# Swapping side chains on an antibody against thiamine-phosphate pyrophosphorylase

The target is thiamine-phosphate pyrophosphorylase from Chitinophaga: MRHIAITMLLIITHPEHVPNETQLWQQLLHAGADAILLRKPQWPPENYAQVLEQTDPVCYSKIMIAGHWELYQHFGLMGVHLSGQQQEQTDEQLIAEYRRQGCRTSTGIHNVAALPLAGNAWDYLLLSPVFDSISKPGYKAQIPPGFKLQKNDCNAKVLALGGVDSTNAAQAKQMGFDGLALLGSIWQTPATAVQQLQHIKSIWNDPML

The starting binder is an antibody Fv: VH: QVQLQESGPGLVKPSETLSLTCTVSGFSVNRAILHWVRQAPGKGLEWLGVIRPNEKTKYNTPFTSRLTISVDTSKNQFSLKLSSVTAADTAVYYCARDKGRSLKHWGQGTLVTVSS VL: EIVLTQSPDFQSVTPKEKVTITCRASQSVGKWLHWYQQKPDQSPKLLIKHASTLMSGIPSRFSGSGSGTDFTLTINSLEAEDAATYYCQQSQAFPLTFGQGTKLEIK

Co-folded model of the target and the binder:
């Protein structure tokens, strides 16, 4: 029996309200997304609670929430994502206590040099920007041609974020990422979000690459 | 219409296990966040614990070794078992449904007396 | 554990008067503070959620205010039917905790 490395396809929510998005989260998970990162930077905690109450609880074990430790506990979610500022404001012992309780933890990084400094506090690290974004002109990737991810002693899964779509998913795999964090390619056209995910997953899993 | 109803024995002997059932209607237990709260005669409200979807439980600290909260989806019920009871466990026991992170719907309560 | 302390424990009140009940949390609960009314031999009834949001069907003479650690329930013109015990409750953190209660009686 061959041991296969676990791949992570993470869907980051649109920062603003999307009609019927909770039903779409469930469809995306059914179609092969491994988790949803619920991130709505302008929302108060009451809005996060309301949308989670509208969400089918079958999704809760695959939802990461951006901040709001009280909602992670209240709903019994998958884990918590911390921004760089929240990471700096949070005691490492508190993060370790949540991980001991089963909380999955993630944060963003903007430079591969941060990998050795991340230690073992994180299950997922979202490296951004990896690719240029058409929807954000001037948002340039700083990743050189031929880049290969070097994880060394870092045990976290490192996900490619920023400009990721069907045209570059194979390149992200060749760079050595453990998975993808998808935002714009999914939410640019919500009506085709499931089809876009399935297409990206098919490219990522293609054994002929 | 949301309704909750507690049921179980009104009298329990010391050292035995208190067992209560909450029967609900208007929602499915496996999709809800559900609490047990008790009130000793003449006293205030005391939170016992919660069960969330996927059978994720949390118990108030004094009860972690004695309390079990579980669901029976087929009967649309959730239950409380409190082992090794004493007279201090005599109380009215309420089940309640969480909505908006507050206890919006309550059962009518059932008195349980712990006595020989 | 977050301790909630209500004041007063008991108050005898004349109808039509304004009543103020306070709740102080031992640490911040943000806006995750709720108020309940309990009449004799009845279940608690949710009056106000999230510090200040009046529940449907609750008379407008009830209001709530505050955030963080200091909260107030106000009854602007007391009615005889408002005689009850009032509890605050926080849901910021497990374990959930209640205040000790404030009993209001009619003079």

The site on the target is mostly helical, taking in P45, E46, A49, E53, P57, E70, L71, Q73, H74 and F75, with D56 and G76 in loops. Binder residues are marked VH or VL, and numbering runs sequentially along each chain rather than following an antibody scheme.

All structures and outcomes here come from computer predictions of the interface, with nothing measured. Each step is made on, and compared with, the best design so far, called the template.

## Step 1: VL Q to Y at position 92 and F to L at position 94

Do these swaps damage binding to the target?

Prediction: They do; binding suffers badly.

In the template, VL Q92 grazes target E70, and VL F94 rests against target Q73 and H74. The variant cannot be placed reliably, so its contacts are unknown, and neither swap can be blamed alone. Both are dropped.

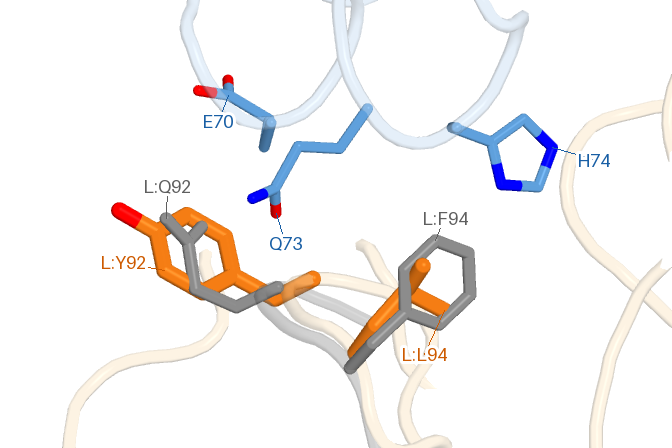
VL Q to Y at position 92 and F to L at position 94 beside target E70, Q73 and H74, with old side chains gray, new ones orange and target residues blue. Each close-up shows one of several predicted models, with close polar atoms joined by dashes; the text follows the consensus of the predictions, so the two can differ.

## Step 2: VL F to S at position 94

What is the verdict on serine here?

Prediction: Detrimental.

VL S94 makes no lasting contact where the ring lay against target Q73 and H74, probably because it is too short. VL W32 also loses its packing with target E46, although VH R31 gains some with target D56. The phenylalanine stays.

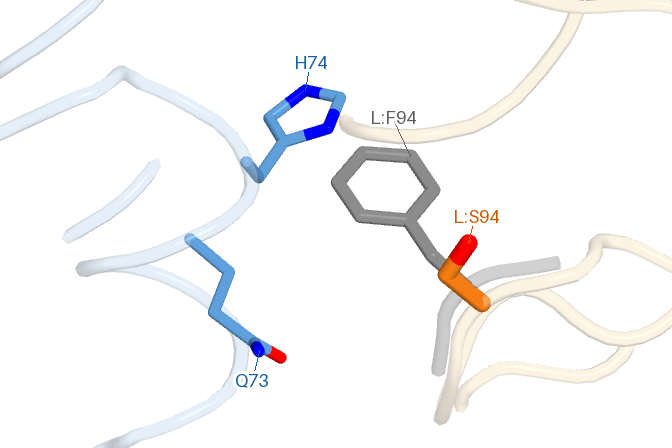
VL F to S at position 94, with target Q73 and H74.

## Step 3: VL Q to D at position 92

Does aspartate push affinity up or down?

Prediction: Down.

Neutral VL Q92 only brushes target E70, whereas aspartate sets a negative charge near that glutamate. Repulsion is the likely cost, and the template keeps its glutamine.

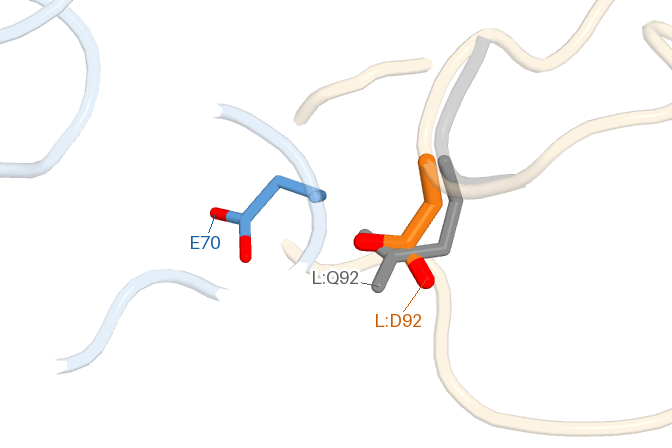
VL Q to D at position 92, with target E70.

## Step 4: VH D to M at position 98

Does this variant gain or lose affinity?

Prediction: It loses a great deal.

VH D98 sits near the like-charged target E53 but also hydrogen-bonds to target H74. With methionine, no dependable complex emerges. The hydrogen bond may be worth more than relief from repulsion. Aspartate remains.

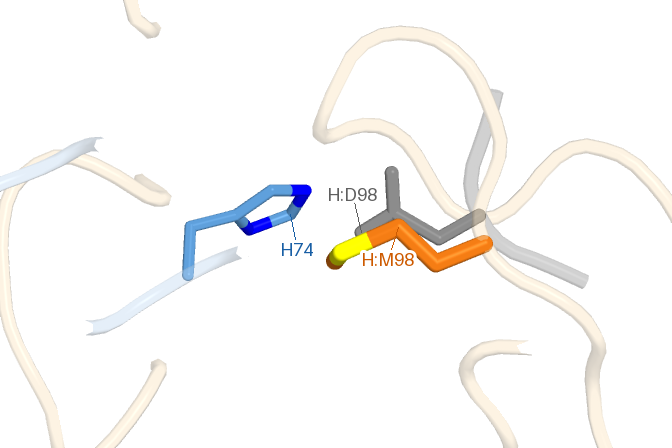
VH D to M at position 98, with target H74.

## Step 5: VH G to S at position 100 and VL H to Y at position 50

Compared with the template, has this version improved binding?

Prediction: No, binding is about on a par.

VH S100 keeps glycine's hydrogen bond to target E53, plausibly because the backbone makes it. VL Y50 leans on target E46, which histidine hardly reached, but VL W32 loses its own contact there. These effects may cancel, and neither swap is kept.

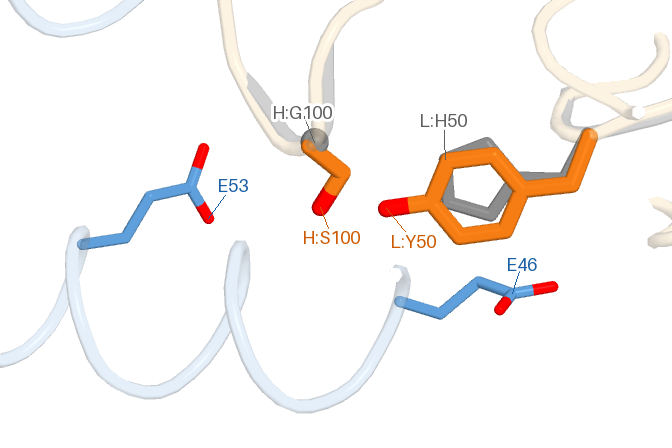
VH G to S at position 100 and VL H to Y at position 50, with target E46 and E53.

## Step 6: VH K to L at position 99

Does leucine here harm binding?

Prediction: It doesn't; binding is roughly stable.

Lysine and leucine both merely skim target E53, suggesting that this side chain contributes little. VH R31 adds packing with target D56, to no clear benefit. The template is unchanged.

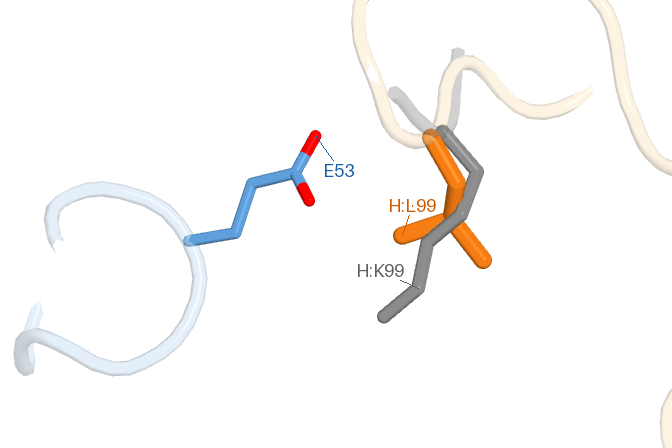
VH K to L at position 99, with target E53.

## Step 7: VH P to V at position 53 and K to H at position 56

What is the verdict on this pair?

Prediction: Strongly detrimental.

VH P53 sits against target P57 and Y60, while VH K56 touches target G76 and hydrogen-bonds to its backbone. The variant has no convincing placement. Losing proline might loosen the loop, but the swaps cannot be judged separately. Both are discarded.

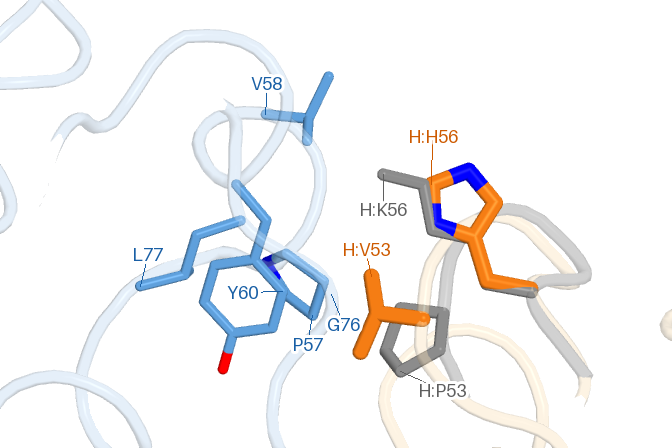
VH P to V at position 53 and K to H at position 56, overlaid on the template's pose near target P57, Y60 and G76.

## Step 8: VH R to F at position 31

Which way does phenylalanine move affinity?

Prediction: Down, sharply.

VH R31 forms a salt bridge with target D56 and lies against target P57. An uncharged ring cannot replace that bridge, which may be why the variant's position on the target becomes uncertain. Arginine stays.

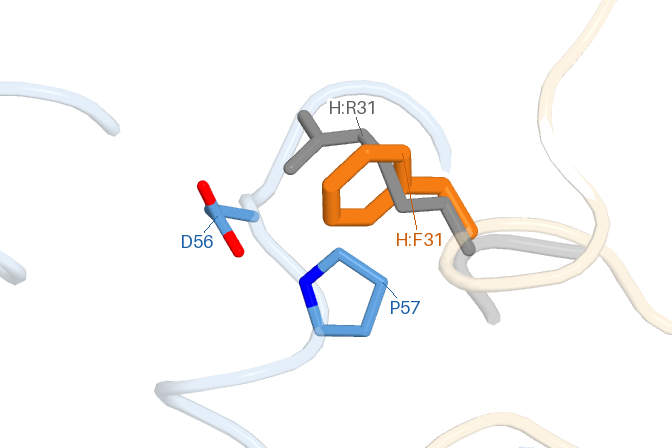
VH R to F at position 31, overlaid on the template's pose near target D56 and P57.

## Step 9: VL F to R at position 94

Is affinity gained or lost with arginine?

Prediction: Affinity is lost.

VL R94 trades the ring's packing against target Q73 and H74 for a hydrogen bond to the Q73 backbone. VH K99 gains a salt bridge with target E53, while VH K56 loses its bond to target G76. The new polar contacts apparently fail to compensate, so the swap is dropped.

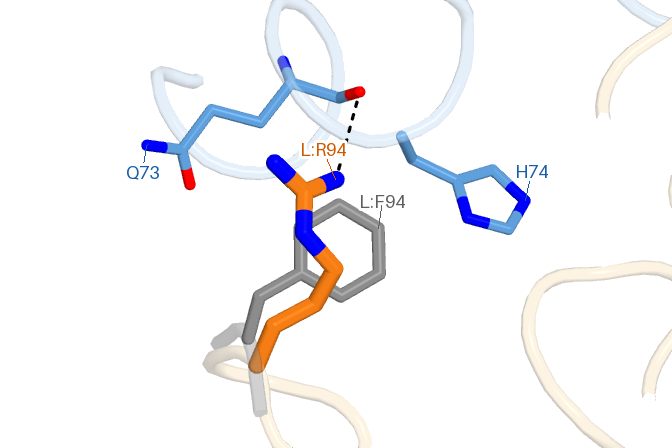
VL F to R at position 94, with target Q73 and H74.

## Step 10: VH R to D at position 31 and VL Q to K at position 92

Does this version bind better than the template?

Prediction: No, binding declines steeply.

No trustworthy arrangement is found. VH D31 would face target D56 with a like charge in place of a salt bridge, a plausible cause, though the effect of VL K92 near target E70 is not isolated. Neither is carried forward.

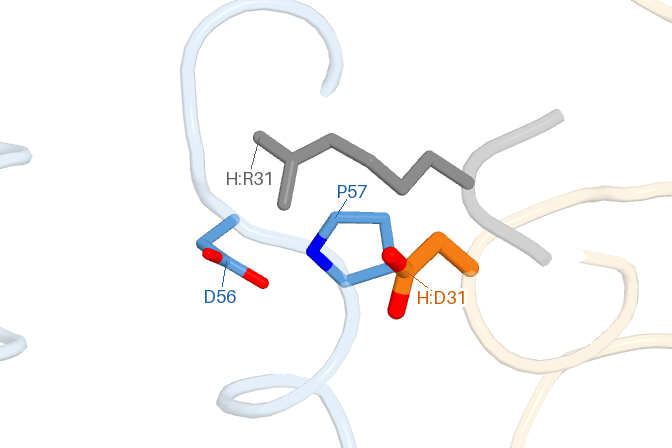
VH R to D at position 31, with target D56 and P57.

## Step 11: VH N to D at position 54 and K to T at position 56

Do these two swaps damage binding?

Prediction: They don't; binding improves.

VH N54 grazed target P57 and Y60, and VH K56 bonded to target G76, yet neither replacement holds a steady contact. Instead, VH R52 gains a hydrogen bond to the target's H74 backbone and settles against G76. The pair may give that arginine room, though neither swap can take sole credit. This becomes the template.

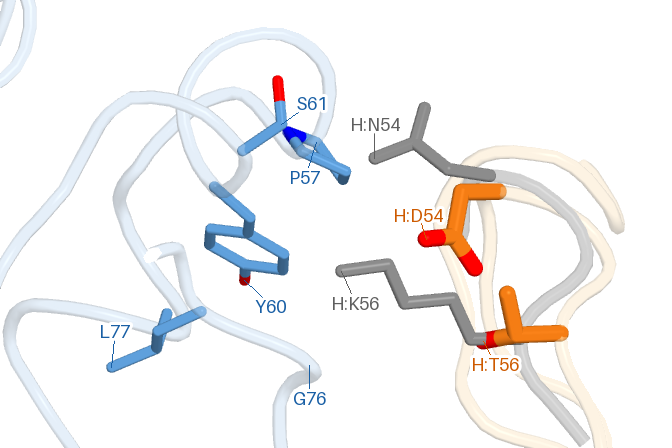
VH N to D at position 54 and K to T at position 56, with target P57, Y60 and G76.

## Step 12: VH R to W at position 52 and K to R at position 104

What is the verdict on this combination?

Prediction: Highly detrimental.

VH R52 bonds to the target backbone at Q73 and H74; tryptophan bonds at H74 and F75 and lies against F75 and G76. Neither residue at VH position 104 steadily touches the target. VH R101 gains contact with target F75, but packing is lost between VH I33 and target H74, VH R101 and target A49, and VL W32 and target P45. The bulky ring may shift the whole interface. Both swaps are dropped.

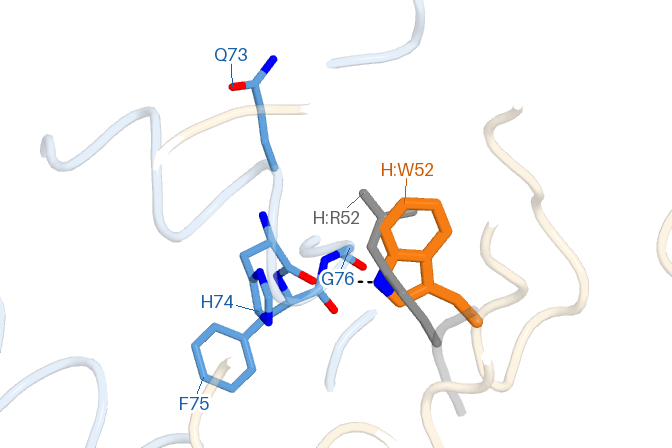
VH R to W at position 52, with target Q73, H74, F75 and G76.

## Step 13: VH R to L at position 52 and VL Q to R at position 92

Does this pair push affinity up or down?

Prediction: Far down.

The variant finds no reliable seat. Leucine's side chain cannot make the hydrogen bonds of VH R52 to the target backbone, a likely cost, although VL R92 near target E70 may contribute. The template stands.

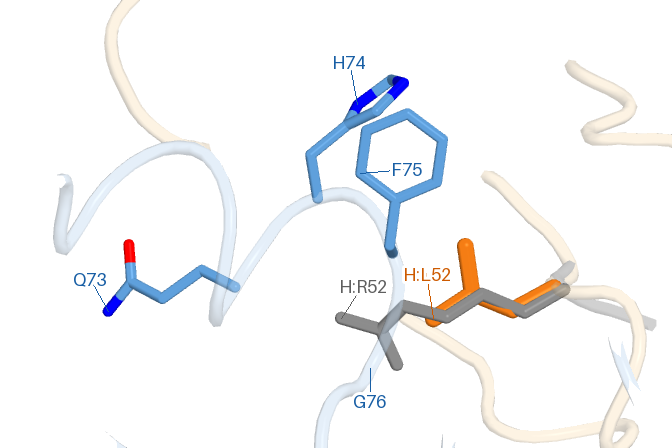
VH R to L at position 52, overlaid on the template's pose near target Q73, H74, F75 and G76.

## Step 14: VH R to W at position 52

Does tryptophan on its own gain or lose affinity?

Prediction: It loses heavily.

This time no credible complex emerges, so the swap is damaging even without the change at VH position 104. The target backbone around Q73 and H74 seems to suit arginine's flexible reach and hydrogen-bond donors. VH R52 is retained.

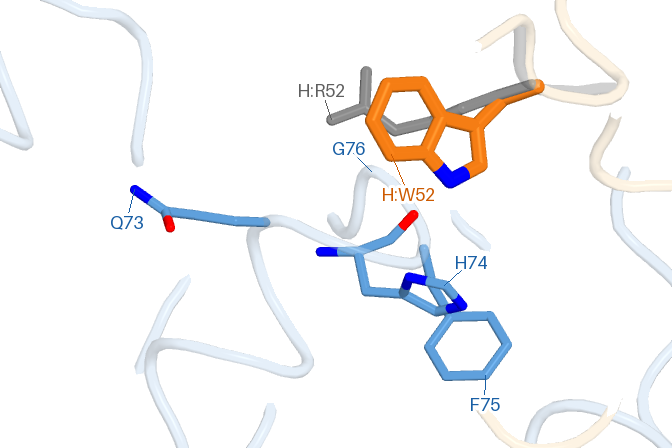
VH R to W at position 52, overlaid on the template's pose near target Q73, H74, F75 and G76.

## Step 15: VH R to M at position 101

Compared with the template, does methionine improve binding?

Prediction: Yes, binding improves greatly.

VH R101 lies against target A49, E70, L71 and H74 without forming a salt bridge. Methionine keeps the packing with E70, L71 and H74, and VH D98 now also packs against target H74. A flexible, nonpolar chain probably fills this spot without the cost of burying a charge. The swap is kept.

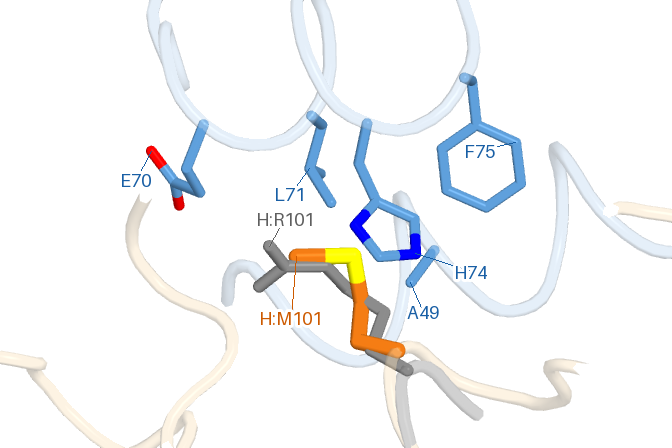
VH R to M at position 101, with target A49, E70, L71, H74 and F75.

## The final design

The best design carries VH N to D at position 54, K to T at position 56 and R to M at position 101. Its interface is confidently modelled, and it is predicted to bind far better than the start.

Its sequence is: VH: QVQLQESGPGLVKPSETLSLTCTVSGFSVNRAILHWVRQAPGKGLEWLGVIRPDETTKYNTPFTSRLTISVDTSKNQFSLKLSSVTAADTAVYYCARDKGMSLKHWGQGTLVTVSS VL: EIVLTQSPDFQSVTPKEKVTITCRASQSVGKWLHWYQQKPDQSPKLLIKHASTLMSGIPSRFSGSGSGTDFTLTINSLEAEDAATYYCQQSQAFPLTFGQGTKLEIK

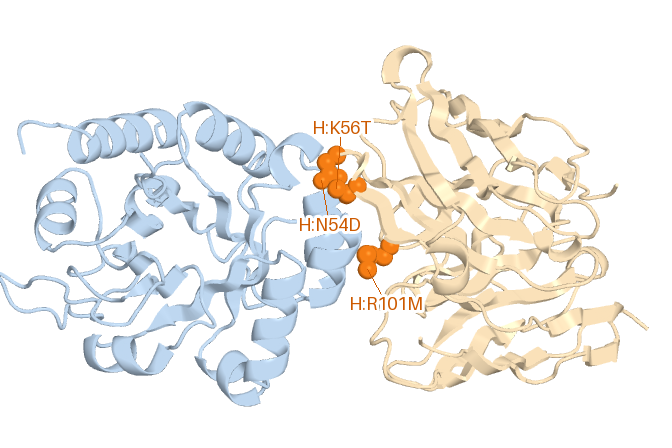
The final complex, with the target pale blue, the binder pale orange and the side chains that differ from the start as orange spheres.

## What this target wants

The predictions favor surrounding target H74 with nonpolar side chains: VH I33, VH M101 and the ring of VL F94. Nearby, VL W32 spans target P45, E46, A49, E70 and L71.

They favor charged residues that have a specific partner. VH R31 pairs with target D56, VH R52 bonds to the target backbone at Q73 and H74, and VH D98 bonds to target H74. VH positions 99 and 100 appear more tolerant, and the shorter VH T56, together with D54, does well without steady contacts.

The predictions argue against hydrophobic replacements at VH positions 31, 52 and 98, serine or arginine at VL position 94, and an acid at VL position 92 beside target E70. Although the site is acidic, methionine is favored over arginine at VH position 101, where the job appears to be packing.